Engineer: The target is a KaiB domain-containing protein from Betaproteobacteria: MSTRQPVFKFRLYVADDSLNSAQAQANLRALCRDRLPGRHEVEVVDVFVQPQRALSDGVFLTPTLVKLAPLPQQVIVGTLSHTETVLQALGLESPEP

The starting antibody Fv has these heavy (HC) and light (LC) chains: VH: QVQLVQSGAEVKKPGASVKVSCKASGYTFTRYIMNWMRQAPGQGLEWMGWIIVLFASPTYADKFQGRVTFTLDTSISTAYMELSRLRSDDTAVYYCARADLANRVEGLDKWGQGTLVTVSS VL: DVVMTQSPLSLPVTLGQPASISCRSSQSLLYSNGINIFHWYLQKPGQSPQLLIYLASKRAWGVPDRFSGSGSGTDFTLKISRVEAEDVGVYYCMQGRHSPLTFGQGTKLEIK

Predicted structure:
Amino acid sequence: MSTRQPVFKFRLYVADDSLNSAQAQANLRALCRDRLPGRHEVEVVDVFVQPQRALSDGVFLTPTLVKLAPLPQQVIVGTLSHTETVLQALGLESPEP
Amino acid sequence: QVQLVQSGAEVKKPGASVKVSCKASGYTFTRYIMNWMRQAPGQGLEWMGWIIVLFASPTYADKFQGRVTFTLDTSISTAYMELSRLRSDDTAVYYCARADLANRVEGLDKWGQGTLVTVSS
Amino acid sequence: DVVMTQSPLSLPVTLGQPASISCRSSQSLLYSNGINIFHWYLQKPGQSPQLLIYLASKRAWGVPDRFSGSGSGTDFTLKISRVEAEDVGVYYCMQGRHSPLTFGQGTKLEIK
């Protein structure tokens, strides 16, 4: 009975529609679509709309991805452009090529 | 041309209050956090707290909680620090300095010129 | 609070000679791999502090390349390869990783 895989919960901290923030959002959407179909929840937090959330979560730089679930919590800074590095950090690397 | 220009020197008696202004120019005021520091004569730097300009949301260092208030007038891009119940050991130069709200890793990149507050009986 | 400890507190240097200042933090300042929320400021006589080095190793705008910073975690070093007269002042390290923000005691660099 292993019919459910864990749901990944992400929070992506961004700064308006800056180029880097837009790139990070696009990359995260692609990653979730390709590797986590139906197994992801993504919240985008704009630091200019909700600065207290970024401060309380210890976010010093945007864009920053926080994987909230499954534990342990992980923080990935930047545009998420180095796909294999991001997948490895999230524990999603392909075991077989 | 980013500038932080502070109000002039003040002389106060113990028990009074002082309000120091810090006028910003050359950048988008609401995109930054304004920090306040002080430096007693011949001493090092001490952080007093900050205010998130966009929401006028202050945070005070524990030592100053209850005596300091940070306020803003965004229509003139100006931050204020008010310190009450002054005592002689509050004699210091007071500084404002900005930090980028979205990219705080870059530190305090612009400082005001400082405001000397002298408290003497 | 995070304690920042500078050494030395007084640094007399001959013009043209190198200088080195260390700063230790009571807690790690590492935010992400390779990113330390640690900065150096220079306060020249009669002036406000100015940002010199940010993120432990990056020179602020307009800072000459004779200034370099290094270190990670809890131990950080500022080096001046050849001291010039304009380098006189008090050097402060600062951590921004943890609230409250805290500074080192300062290192007074003087020409002897």
């Amino acid at each position: 009975m292993s019919t459910r895989q864990p749901v990944f919960k992400f929070r992506l901290y961004v700064a308006d529609d800056s180029l880097n923030s837009a790139q990070a959002q696009a990359n995260l959407r692609a990653l979730c679509r390709d590797r986590l179909p139906g197994r992801h929840e993504v919240e985008v937090v704009d630091v200019f709309v909700q600065p207290q959330r970024a401060l309380s979560d210890g976010v010093f730089l945007t864009p920053t991805l926080v994987k909230l679930a499954p534990l342990p919590q992980q923080v990935i800074v930047g545009t998420l452009s180095h796909t294999e590095t991001v997948l490895q950090a999230l524990g999603l690397e392909s075991p077989e090529p | 041309q980013v500038q932080l220009v502070q109000s002039g020197a003040e002389v106060k008696k113990p028990g009074a209050s002082v309000k120091v202004s810090c006028k910003a120019s050359g950048y988008t005021f609401t995109r930054y956090i304004m920090n306040w520091m002080r430096q007693a004569p011949g001493q090092g730097l001490e952080w007093m707290g900050w205010i998130i300009v966009l929401f006028a949301s202050p945070t005070y260092a524990d030592k100053f909680q209850g005596r300091v208030t940070f306020t803003l007038d965004t229509s003139i891009s100006t931050a204020y620090m008010e310190l009450s119940r002054l005592r002689s050991d509050d004699t210091a130069v007071y500084y404002c300095a900005r930090a980028d709200l979205a990219n705080r890793v870059e530190g305090l990149d612009k400082w005001g010129q400082g405001t000397l507050v002298t408290v003497s009986s | 609070d995070v304690v920042m400890t500078q050494s030395p507190l007084s640094l007399p240097v001959t013009l043209g000679q190198p200088a080195s200042i260390s700063c230790r933090s009571s807690q790690s300042l590492l935010y992400s791999n390779g990113i330390n929320i640690f900065h150096w400021y220079l306060q020249k006589p009669g002036q406000s502090p100015q940002l010199l080095i940010y993120l432990a190793s990056k020179r602020a705008w307009g800072v000459p390349d004779r200034f370099s910073g290094s270190g990670s975690g809890t131990d950080f070093t500022l080096k001046i390869s050849r001291v010039e007269a304009e380098d006189v002042g008090v050097y402060y390290c600062m951590q921004g990783r943890h609230s409250p923000l805290t500074f080192g005691q300062g290192t007074k660099l003087e020409i002897k």

Analyst: All structures and binding effects here are computed estimates that experiments would have to confirm.

Engineer: Numbering each chain sequentially, what does tryptophan in place of HC Ile52 do? That CDR-H2 isoleucine rests against Pro51 and Leu55 on a target helix.

Analyst: The mutant ranks lower, so the starting antibody remains the template. No reliable pose emerges, which leaves its contacts unknown. The indole may be too bulky to sit against the helix.

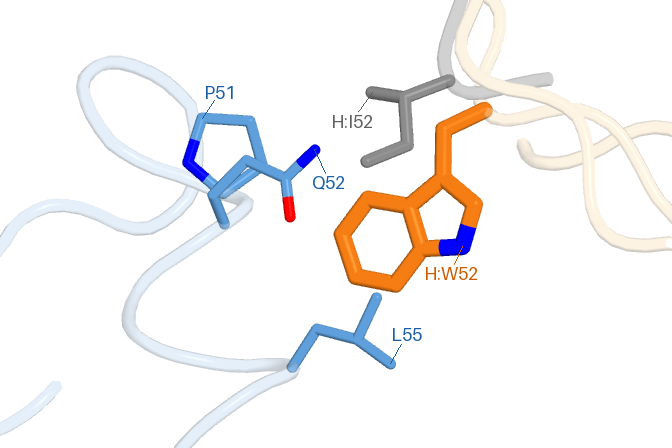
Tryptophan (orange) in place of HC Ile52 (gray), with target Pro51, Gln52 and Leu55 in blue. Here and below, any dashes link polar atoms that lie close in one sampled model; some don't hold up in repeat predictions, and the text doesn't count them.

Engineer: What about isoleucine in place of HC Phe55, which touches target Val49 and Pro51 from the same loop?

Analyst: That is predicted to be beneficial, and the mutant becomes the template. Ile55 keeps only the Pro51 contact, and HC Leu54 now reaches that proline too, while LC Tyr31 loses a hydrogen bond to the backbone of target Phe60. A smaller hydrophobic side chain may let CDR-H2 settle around the proline.

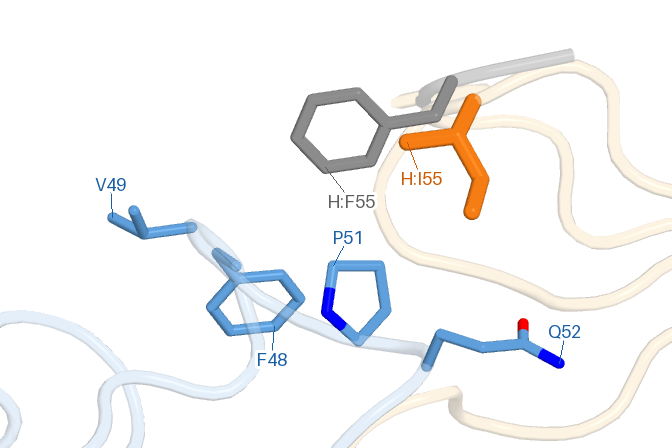
Isoleucine in place of HC Phe55, with target Phe48, Val49, Pro51 and Gln52.

Engineer: In CDR-H1, HC Arg31 forms a salt bridge with target Asp16 and lies against Phe48. How does tyrosine in its place fare?

Analyst: It ranks lower than the template. The antibody adopts a different pose, with the tyrosine just grazing target Gln52. A neutral ring cannot replace the charge pair, which probably helps orient the antibody.

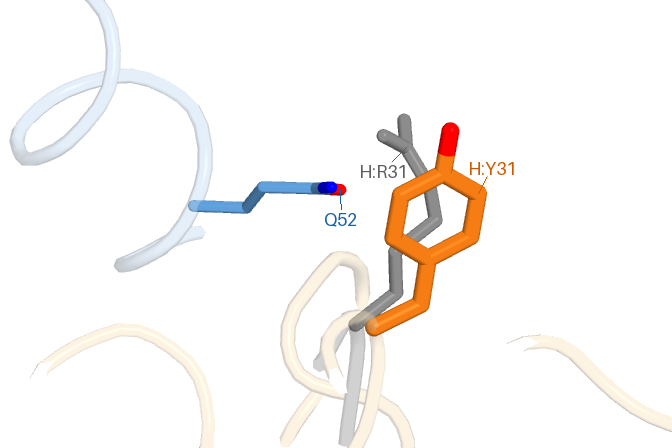
Tyrosine in place of HC Arg31 near target Gln52, with the template overlaid on the new pose.

Engineer: And tyrosine in place of HC Asn103, in CDR-H3? The asparagine touches target Leu61 and hydrogen-bonds to the Thr62 backbone.

Analyst: The prediction is neutral, so the template stands. Tyrosine keeps the Leu61 contact without the hydrogen bond, while HC Ile52 reaches target Gln52 and LC Ile35 reaches target Val77. The gains may offset the loss.

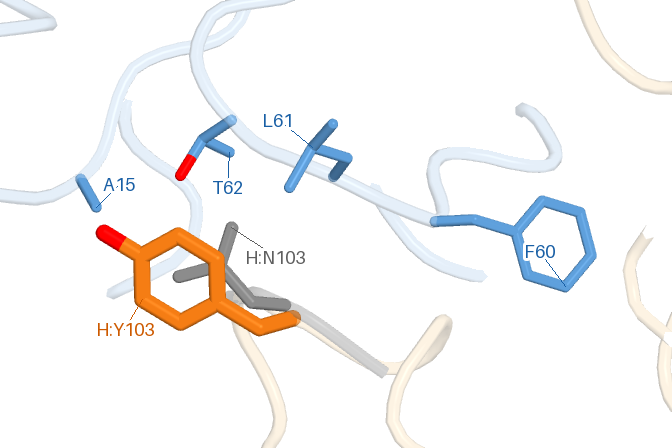
Tyrosine in place of HC Asn103, with target Ala15, Phe60, Leu61 and Thr62.

Engineer: In CDR-L1, what happens with phenylalanine in place of LC Tyr31, which leans on target Phe60?

Analyst: It ranks about the same and is not kept. The ring still meets Phe60, and LC Ile35 picks up target Val77. The hydroxyl seems to add little in this template.

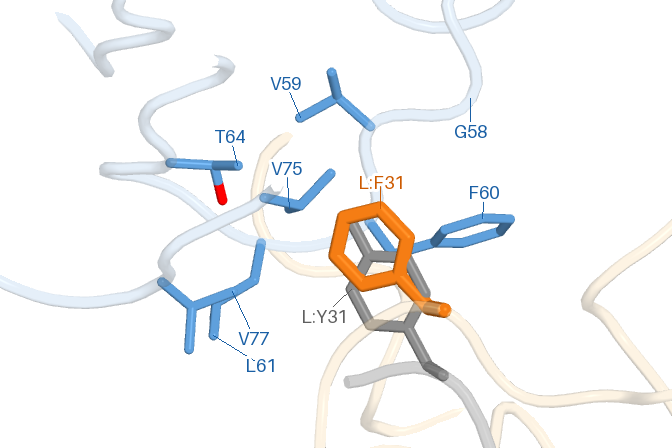
Phenylalanine in place of LC Tyr31, with target residues including Phe60, Leu61 and Val77.

Engineer: HC Val105, in CDR-H3, touches target Phe60 and Leu61 and shares a backbone hydrogen bond with Phe60. What does leucine in its place do?

Analyst: That is predicted to be deleterious. Leucine still touches Phe60 but loses Leu61 and the hydrogen bond. HC Ile52 also leaves target Pro51, and LC Ile37 leaves Phe60. The longer side chain may push the backbones apart.

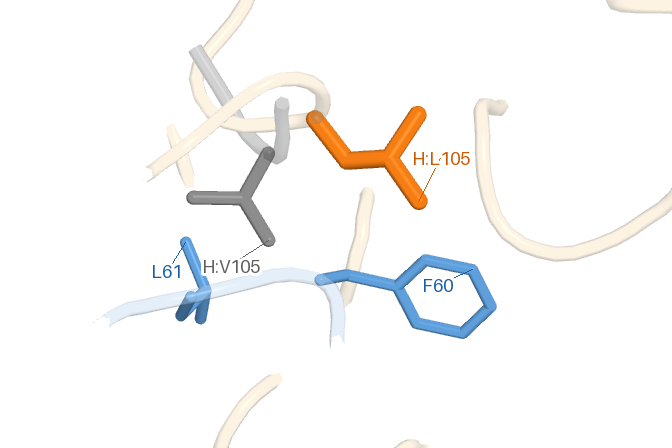
Leucine in place of HC Val105, with target Phe60 and Leu61.

Engineer: How about valine in place of LC Ser32? This CDR-L1 serine only brushes target Val75 and Val77.

Analyst: This mutant ranks far higher and becomes the template. The new side chain nestles against both valines. LC Asn33 also reaches Val77, HC Trp50 meets target Leu55, and LC Tyr31 regains its hydrogen bond to the target Phe60 backbone. This nonpolar patch of strand probably suits valine better than a hydroxyl, which is costly to bury.

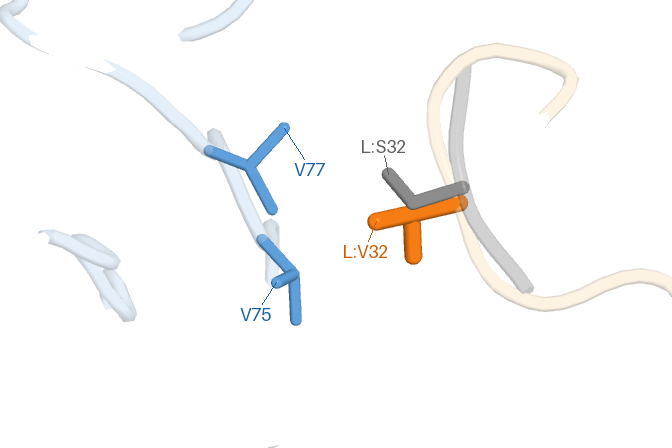
Valine in place of LC Ser32, with target Val75 and Val77.

Engineer: What about phenylalanine in place of HC Ile52, which still touches target Pro51 and Leu55?

Analyst: It ranks far lower. The ring keeps both contacts and HC Leu101 gains target Val47, so the contacts do not explain the drop. Taken with tryptophan, it suggests that large aromatics fit poorly here.

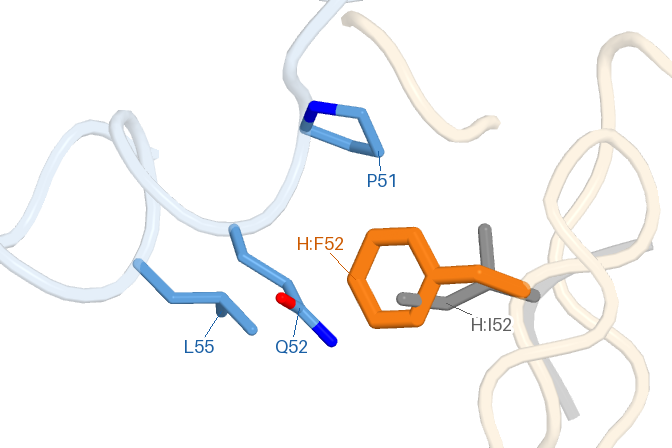
Phenylalanine in place of HC Ile52, with target Pro51, Gln52 and Leu55.

Engineer: And glycine in place of HC Val105, with its backbone bond to target Phe60 and its packing against Phe60 and Leu61?

Analyst: The mutation is predicted to be beneficial and joins the template. Glycine gives up the packing but keeps the bond. HC Glu106 and LC Ile35 now reach Leu61, and LC Asn33 trades packing against target Val77 for a hydrogen bond to its backbone, though HC Ser57 loses one to target Gln52. Glycine's small size or flexibility may let its neighbors close in.

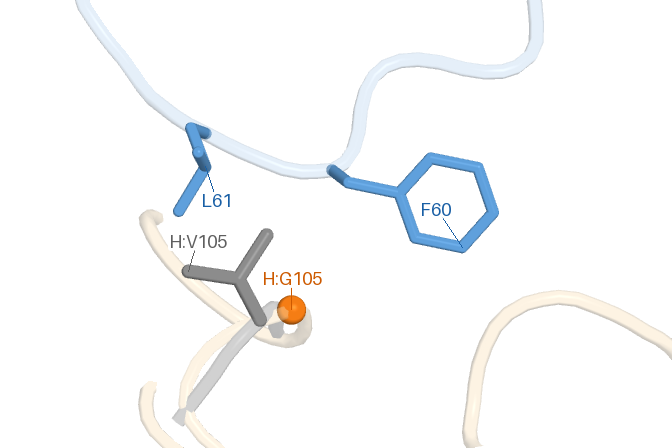
Glycine in place of HC Val105, with target Phe60 and Leu61.

Engineer: LC Asn33, in CDR-L1, now bonds to the target Val77 backbone. What does tyrosine in its place do?

Analyst: The ranking hardly moves, and asparagine stays. Tyrosine finds no lasting contact. LC Tyr31 loses a hydrogen bond to the target Gly58 backbone but gains Leu61 and Val77, and HC Ser57 bonds to target Gln52 again. These shifts may balance out.

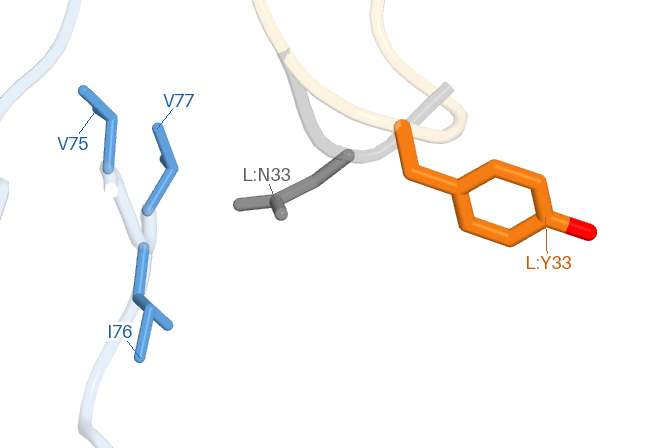
Tyrosine in place of LC Asn33, with target Val75, Ile76 and Val77.

Engineer: What about isoleucine in place of LC Tyr31, which touches target Phe60 and bonds to the Gly58 backbone?

Analyst: It is predicted to be neutral and is not carried forward. Isoleucine keeps Phe60 without the bond, and HC Ser57 regains target Gln52. As with phenylalanine, hydrophobic contact with Phe60 seems to be enough.

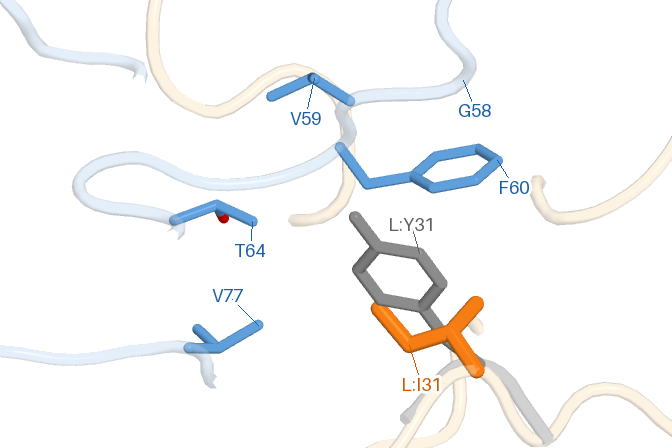
Isoleucine in place of LC Tyr31, with target residues including Gly58, Val59 and Phe60.

Engineer: And isoleucine in place of HC Asn103, which still touches target Leu61 and bonds to the Thr62 backbone?

Analyst: It ranks about level, leaving the template unchanged. Isoleucine retains Leu61 but not the bond, and LC Leu55 loses touch with Leu61. Since tyrosine is also tolerated, that bond looks dispensable.

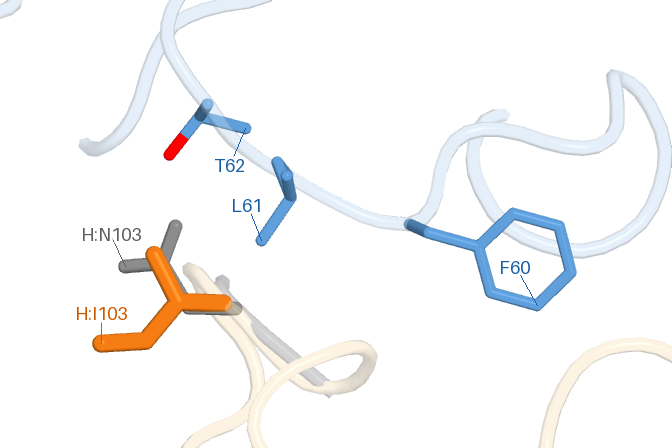
Isoleucine in place of HC Asn103, with target Phe60, Leu61 and Thr62.

Engineer: How does proline in place of HC Gly105 fare? The glycine's contact is its backbone bond with target Phe60.

Analyst: It is predicted to be strongly deleterious. Proline touches target Leu55 and Phe60, but the bond disappears and HC Glu106 loses target Leu61. Proline has no amide hydrogen to donate and restricts the backbone, either of which could spoil the pairing.

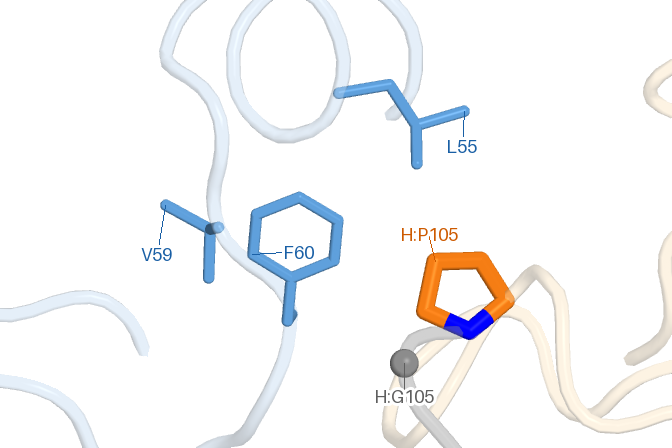
Proline in place of HC Gly105 near target Leu55, Val59 and Phe60, with the template overlaid on the new pose.

Engineer: What about methionine in place of HC Leu101, a CDR-H3 residue lying against target Val47, Phe48 and Pro51?

Analyst: The predicted effect is neutral, so leucine stays. Methionine keeps Phe48 and Pro51 but not Val47. HC Ile55 and Ser57 gain target Gln52, while HC Ile52 loses target Leu55 and LC Leu55 loses target Leu61. A similarly sized hydrophobic residue apparently serves as well.

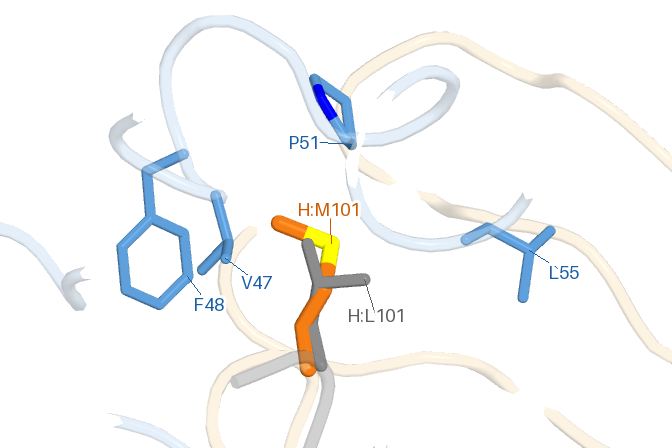
Methionine in place of HC Leu101, with target Val47, Phe48, Pro51 and Leu55.

Engineer: And leucine in place of HC Gly105, the backbone partner of target Phe60?

Analyst: That mutant ranks far lower. Leucine touches Phe60 and Leu61 but lacks the backbone bond. LC Tyr31 shifts from Phe60 to Leu61, HC Leu101 leaves target Pro51, and HC Arg104 loses its bond to the target Val59 backbone. Bulk here again seems to pry CDR-H3 away.

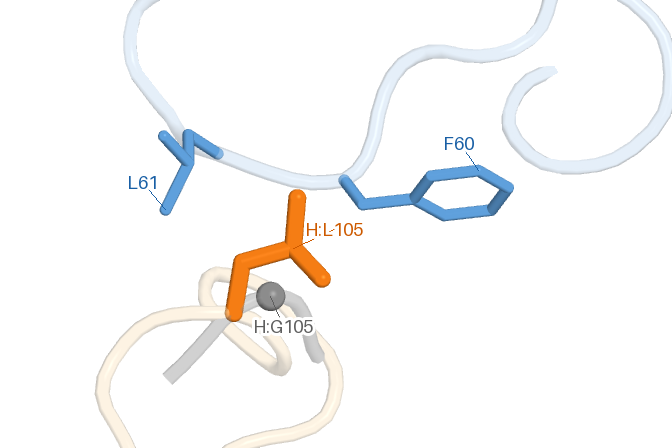
Leucine in place of HC Gly105, with target Phe60 and Leu61.

Engineer: Which design ranks highest overall?

Analyst: The one with isoleucine in place of HC Phe55, valine in place of LC Ser32 and glycine in place of HC Val105. It ranks far higher than the start, with a confidently predicted interface: VH: QVQLVQSGAEVKKPGASVKVSCKASGYTFTRYIMNWMRQAPGQGLEWMGWIIVLIASPTYADKFQGRVTFTLDTSISTAYMELSRLRSDDTAVYYCARADLANRGEGLDKWGQGTLVTVSS VL: DVVMTQSPLSLPVTLGQPASISCRSSQSLLYVNGINIFHWYLQKPGQSPQLLIYLASKRAWGVPDRFSGSGSGTDFTLKISRVEAEDVGVYYCMQGRHSPLTFGQGTKLEIK

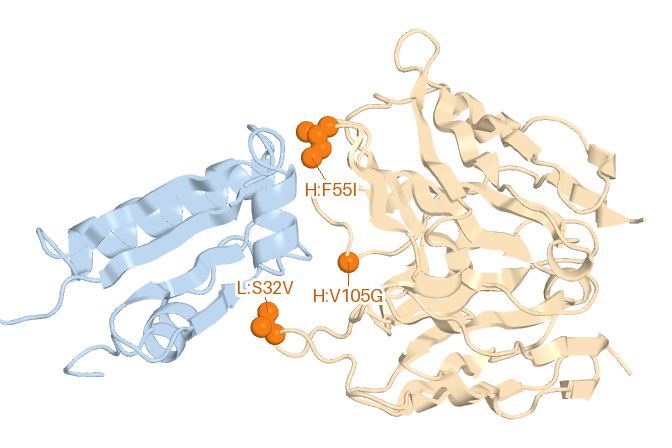
The final complex, with the target pale blue, the antibody pale orange and the mutated side chains as orange spheres.

Engineer: What does this target want from a binder?

Analyst: The predictions favor backbone pairing with the target's loop, from HC Ala102 to Thr62 and from HC Arg104 and Gly105 to Phe60. At HC 105, glycine leads valine, while leucine and proline are disfavored despite their nonpolar contacts.

Around that core, they favor compact hydrophobic side chains: valine at LC 32 against the target strand, and isoleucine at HC 52 and 55 against the helix, where the aromatics tried rank lower. Arginine at HC 31, facing target Asp16, is preferred to tyrosine. HC 101, HC 103 and LC 31 look more forgiving, with every tolerated replacement still covering its nonpolar target partners: Phe48 and Pro51, Leu61, and Phe60, respectively.